A binder for this site on proteasome assembly chaperone 3 from Sphaeropleales had to cover strands rich in aliphatic side chains while accommodating the polar and acidic groups among them and in the adjoining loops. Burying nonpolar surface is generally favorable, but burying a polar group without a partner is costly.

Target sequence: MSTASSSIPAGFPVAVKSVAVDIDGLATDIIINTYLDAIVLIASQLGTMGTIIQAKQDATFEGKTTFSTSVLVGKRDEPLLTVAARQLVEHANSKGITKPLLCCLAFKEHTLETVKQLLAVVKEQQLL

Starting nanobody (VHH) sequence: QVKLEESGGGLVQAGGSLRLSCAASGRTDSIVWSGWFRQTPGKERELVAAIFVPIGRTHYADSVKGRFTISRDNAKSTVYLQMNSLKPEDTAVYYCAAITITDLKLYWGPGTQVTVSS

Predicted structure:
Amino acid sequence: MSTASSSIPAGFPVAVKSVAVDIDGLATDIIINTYLDAIVLIASQLGTMGTIIQAKQDATFEGKTTFSTSVLVGKRDEPLLTVAARQLVEHANSKGITKPLLCCLAFKEHTLETVKQLLAVVKEQQLL
Amino acid sequence: QVKLEESGGGLVQAGGSLRLSCAASGRTDSIVWSGWFRQTPGKERELVAAIFVPIGRTHYADSVKGRFTISRDNAKSTVYLQMNSLKPEDTAVYYCAAITITDLKLYWGPGTQVTVSS
């Protein structure tokens, strides 16, 4: 059910997209739940614990748009996941999406290749 | 806008079981993630188990897989942690946490002590 109205509960998604792909040879589910005020992106491999990162557009100043990330759950010493979240929100913004993102990134190994493949899937499948 | 309260902690013998509960009140329809953390003195809180709401997907720390189960009562806005085959190293303060979609903020309960004796 994807009907938007003023009576829709805050936690009810208004749109859902999902794909199953292989990233680094491991089955990976990518789920995008769009809510009225935010987007939840889950990229998860079996048996892994996720890092949850808020990514959002900052207020525009002098025509410049910047983006901020904040780790809500997980270790703050995993900069590749922060890079992934930033690239995801930047990509969303390039498509006109101004909602903040809640990114759950749960890969067995967090490498540059994992980040590249995640972003490629999101772009190729037009998930954002 | 969300308030969390844990219950069910206590003293238990090694090999025993406990069930922790986390009751949520307030804007509970805005919760999209719930989790259990634990903390021992001098260490950072570590994530033990999590569930994404409403999709019901669960995740566990390696140290508890096969022994702990997270679940949610859809009708009561209550999240449970069933802890089986408890070990002394499971001794910690256990915290319930939740993320709300309306402000993307992490909320915490006050914590409950679990002590596992030999």

All structures and outcomes described here were predicted computationally, and none was tested by experiment. Residues were numbered sequentially along each chain, without an antibody scheme. Each mutant was made from, and compared with, the baseline, meaning the best design up to that point.

## Mutant 1: L106->V

Much weaker binding was computed for L106->V. In the starting design, this CDR3 leucine rested against target V73, whereas the mutant could not be placed reliably on the target. The shorter valine may have failed to reach its partner. The starting design remained the baseline.

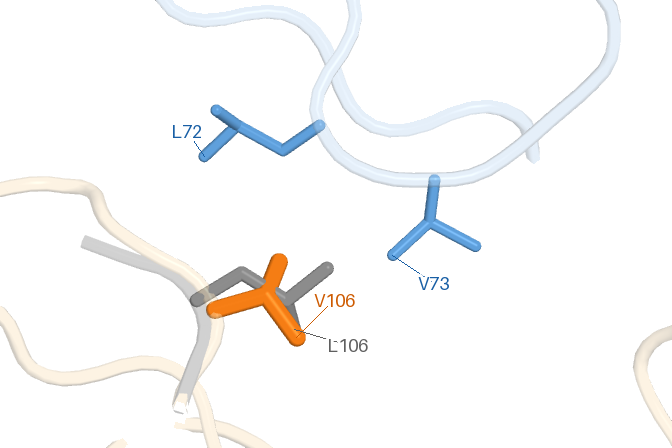
L106->V laid onto the earlier pose, with the old side chain in gray, the new one in orange, and target L72 and V73 in blue. Dashes in these pictures mark polar contacts in a single prediction; some don't hold up in repeat predictions, and the text doesn't count them.

## Mutant 2: S30->H and V32->L

With S30->H and V32->L together, predicted binding suffered severely. In CDR1, S30 had only grazed target A10 and G11, while V32 had lain against target Y35. The mutant had no dependable pose, and this comparison alone could not divide the loss between the replacements. Neither was kept.

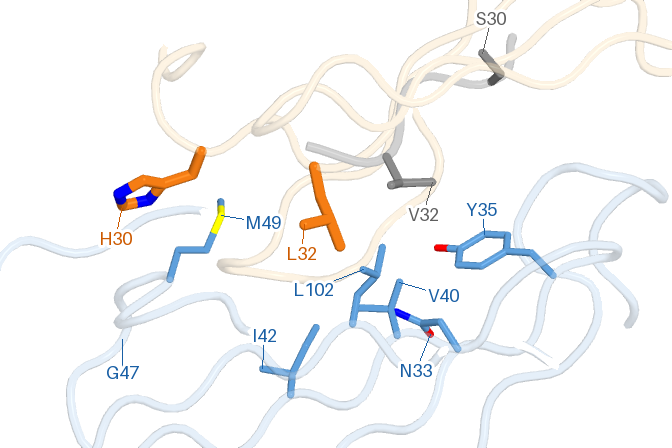
S30->H and V32->L, with target residues including Y35, V40 and M49.

## Mutant 3: R57->G and L104->Y

Against the baseline, R57->G with L104->Y was predicted to be far weaker. R57 in CDR2 had formed a salt bridge with target D29. L104 in CDR3 had nestled among target A38, Q54, P100 and L102, its backbone hydrogen-bonded to Q54. No convincing complex emerged. Loss of the charge pair, crowding by the tyrosine ring, or both could have been responsible, and both replacements were dropped.

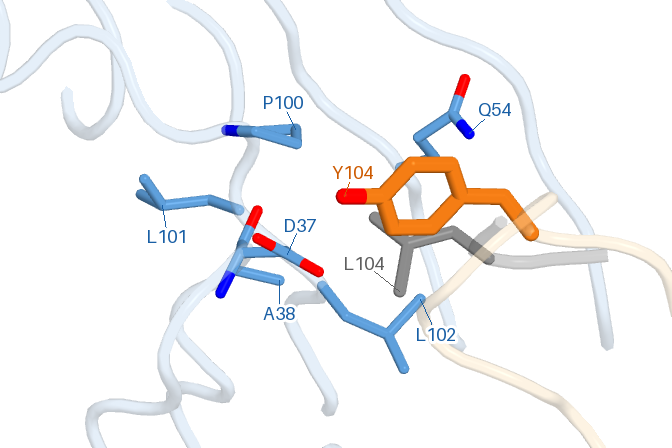
L104->Y, with target residues including A38, Q54, P100 and L102.

## Mutant 4: V32->L

The V32->L mutant was modelled as a much weaker binder than the baseline. Valine had contacted target Y35, but with leucine the binder's position became uncertain. This replacement was therefore damaging even without S30->H, perhaps because the longer, differently branched side chain fitted poorly beside the ring. V32 was retained.

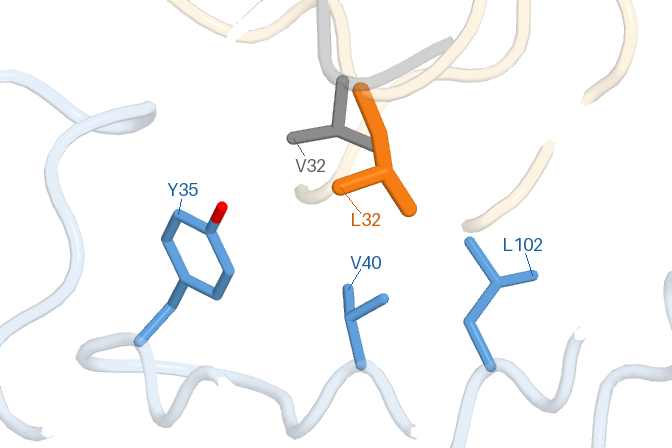
V32->L laid onto the earlier pose, with target Y35, V40 and L102.

## Mutant 5: D29->A

Tighter binding was computed for D29->A in the binder's CDR1. Aspartate and alanine made the same backbone-to-backbone hydrogen bond with target G11, while elsewhere binder I101 lost its packing against target A10. These contacts did not explain the gain, although removing an unpaired carboxylate may have lowered the cost of shedding water. This mutant became the baseline.

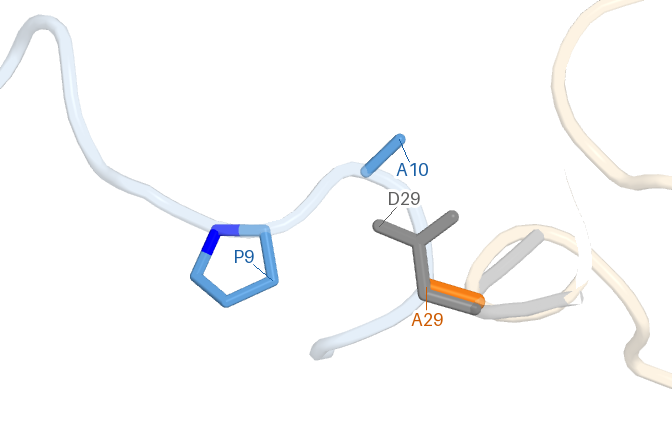
Binder D29->A, with target P9 and A10.

## Mutant 6: L104->V

In the case of L104->V, predicted binding fell sharply. Valine preserved the backbone hydrogen bond to target Q54 and the packing against Q54, P100 and L102, but no longer reached A38. Binder R57 also stopped packing against target D29. The smaller side chain probably underfilled its niche, and the baseline was unchanged.

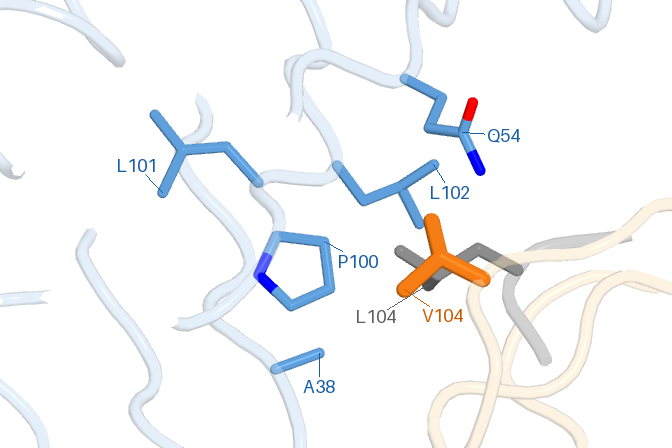
L104->V, with target A38, Q54, P100, L101 and L102.

## Mutant 7: L106->W

Relative to the baseline, L106->W was far weaker in predicted binding. Leucine had met target V73, whereas tryptophan left no trustworthy pose to inspect. Together with the valine result, this suggested that the position needed a hydrophobic side chain of about leucine's size. The replacement was discarded.

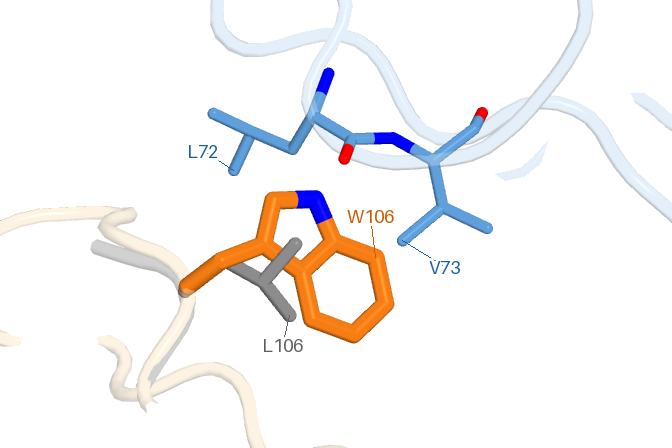
L106->W laid onto the earlier pose, with target L72 and V73.

## Mutant 8: L104->I

The L104->I mutant was predicted to bind much more weakly than the baseline. Isoleucine still lay against target Q54 and P100, but lost A38, L102 and the hydrogen bond to Q54. Elsewhere, binder I101 gained packing against target V40, and binder V32 lost its packing against target Y35. Because leucine and isoleucine are isomers, shape was the likely cause. L104 was retained.

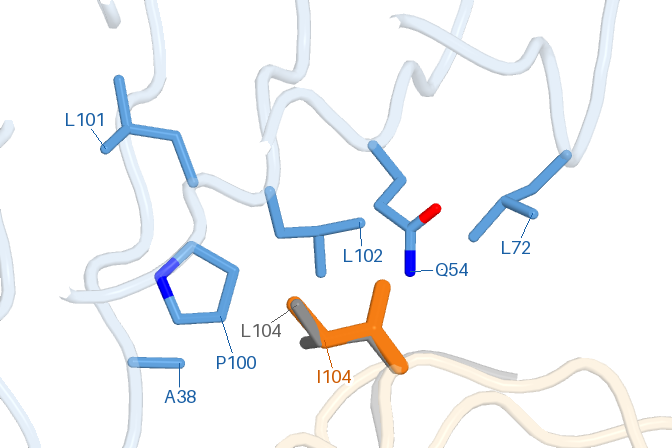
L104->I, with target residues including A38, Q54, P100 and L102.

## Mutant 9: V32->F and I101->V

Much weaker binding was computed for V32->F with I101->V. Binder residue 32 exchanged target Y35 for V40, L102 and C104, while the shortened CDR3 residue 101 kept target Y35 but lost A38. The new hydrophobic contacts apparently did not compensate for what was disturbed, though neither replacement was tested alone. Both were set aside.

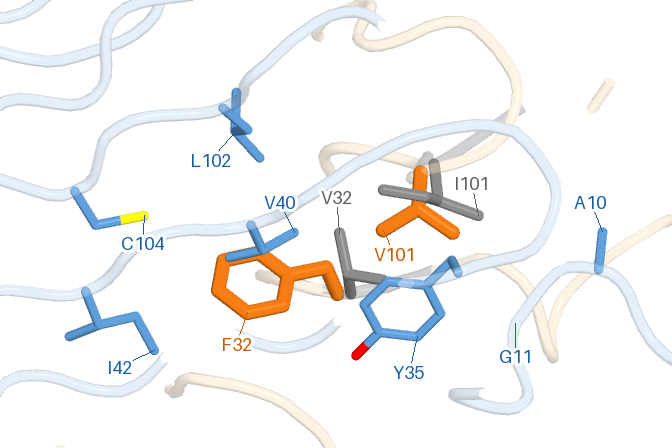
V32->F and I101->V, with target residues including Y35, V40, L102 and C104.

## Mutant 10: I99->W

With I99->W, modelled binding suffered greatly. This CDR3 isoleucine had sat against the aliphatic strand residues I52, L72 and L102 of the target. The mutant could not be positioned with confidence, possibly because the rigid indole was too bulky for that space. The baseline stood.

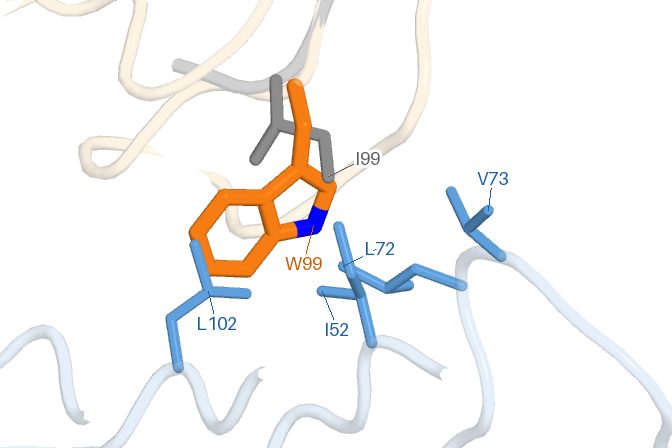
I99->W laid onto the earlier pose, with target I52, L72, V73 and L102.

## Mutant 11: L104->T

Compared with the baseline, L104->T was predicted to be far weaker. Leucine had occupied the largely nonpolar niche formed by target A38, Q54, P100 and L102, and the small, polar threonine gave no reliable complex. Like valine and isoleucine, threonine branches at the beta carbon, so leucine's more distant branch plausibly suited this site better. Leucine was again kept.

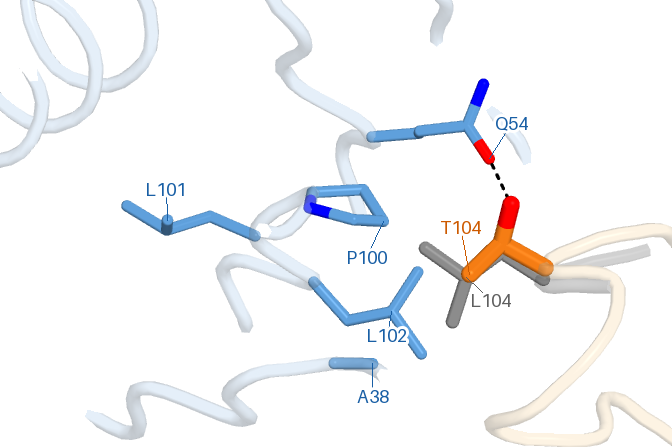
L104->T, with target A38, Q54, P100, L101 and L102.

## Mutant 12: V32->A

The V32->A mutant was computed to be a much weaker binder than the baseline. It adopted a different pose, in which residue 32 met target M49 instead of Y35. Since leucine had also fared poorly, valine's particular size may have helped to set the binder's orientation. The replacement was not carried forward.

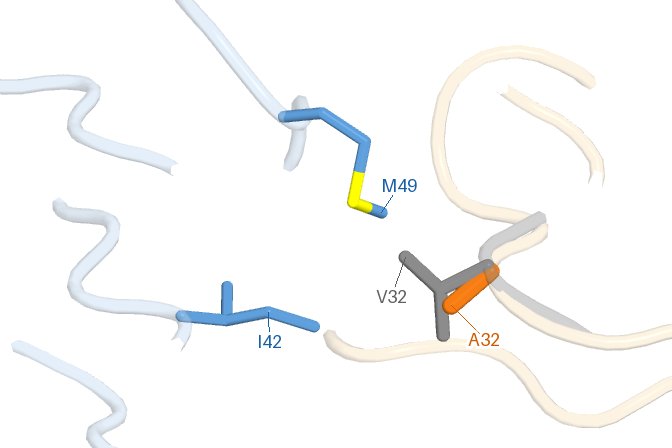
V32->A, with the old binder laid onto the new pose beside target I42 and M49.

## Mutant 13: I55->V

Tighter binding was computed for I55->V. This CDR2 isoleucine had only brushed target I31, N33 and I42, and valine remained in light contact with I31 and I42. Withdrawing a nonpolar group from the polar N33 may have helped, but the contacts offered no clear explanation. I55->V joined D29->A in the baseline.

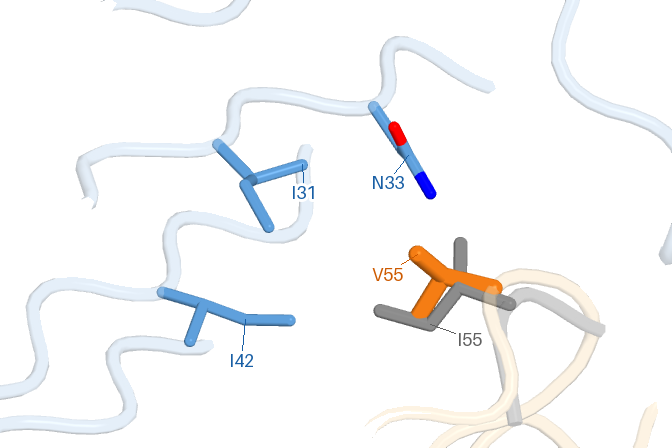
I55->V, with target I31, N33 and I42.

## Mutant 14: A29->L

As for A29->L, predicted binding was essentially unaffected. In this baseline's model, binder A29 made only glancing contact with target G11, as did leucine. The extra nonpolar bulk seemingly found nothing to cover, and alanine stayed.

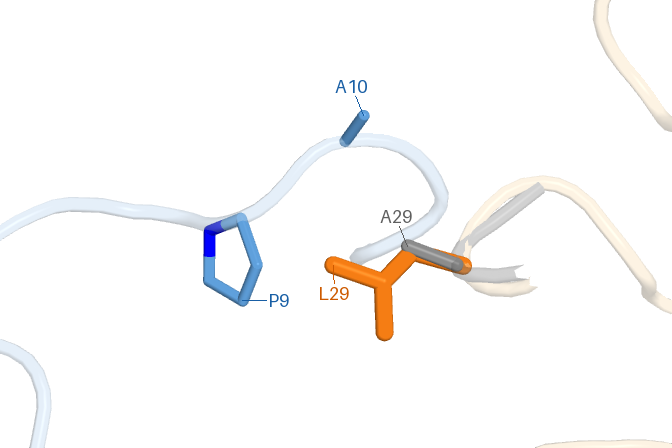
A29->L, with target P9 and A10.

## Mutant 15: F52->W and P54->A

Against the baseline, F52->W with P54->A gave stronger predicted binding. In CDR2, F52 had packed against target I42 and C104, and tryptophan extended this coverage to V40, I52 and L102. Binder P54 had skimmed target P13 and Y35, whereas alanine settled against P13. Binder I99 meanwhile gave up its packing against target L102. The broad indole may have covered the hydrophobic strands more fully, and removing proline may have let the loop adjust, but their contributions were not separated. Both replacements were kept.

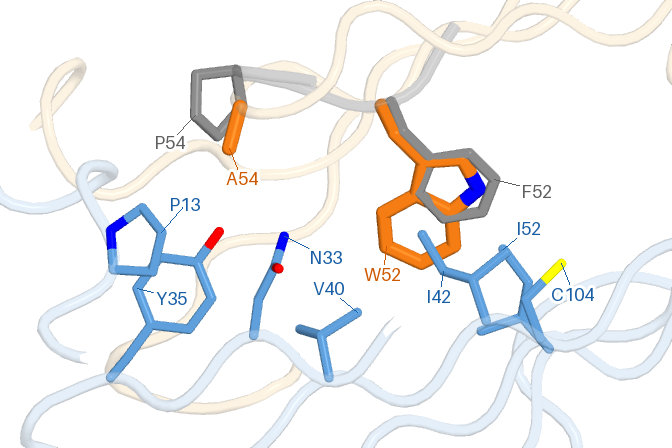
F52->W and P54->A, with target residues including P13, V40, I42, I52 and C104.

## The final design and the target's preferences

The best design combined D29->A, F52->W, P54->A and I55->V. It was predicted to bind far better than the starting nanobody, and its interface was modelled with confidence.

Final sequence: QVKLEESGGGLVQAGGSLRLSCAASGRTASIVWSGWFRQTPGKERELVAAIWVAVGRTHYADSVKGRFTISRDNAKSTVYLQMNSLKPEDTAVYYCAAITITDLKLYWGPGTQVTVSS

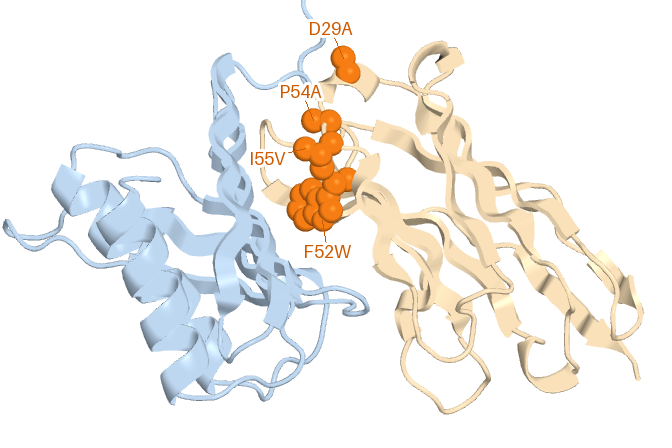
The whole final complex, with the target in pale blue, the binder in pale orange, and side chains that differ from the start as orange spheres.

The predictions favored a closely fitted hydrophobic surface over the target's strands. In CDR2, this meant a large aromatic residue, W52, accompanied by the small A54 and V55. In CDR3, it meant I99 against target I52, I101 against target Y35 and A38, L104 in the niche beside target Q54, and L106 against target V73. In CDR1, valine was preferred at position 32, while alanine outperformed aspartate at position 29 and leucine there added nothing.

Other binder contacts persisted without being tested individually: W33 and F37 against target V73, L47 against target M49, the R57 salt bridge to target D29, and hydrogen bonds from H59 and K65 to the backbone of the target's G47–M49 loop.

The predictions disfavored beta-branched residues at binder position 104, leucine or alanine at 32, valine or tryptophan at 106, and tryptophan at 99. At these positions, hydrophobicity alone appeared insufficient without the matching length and branching.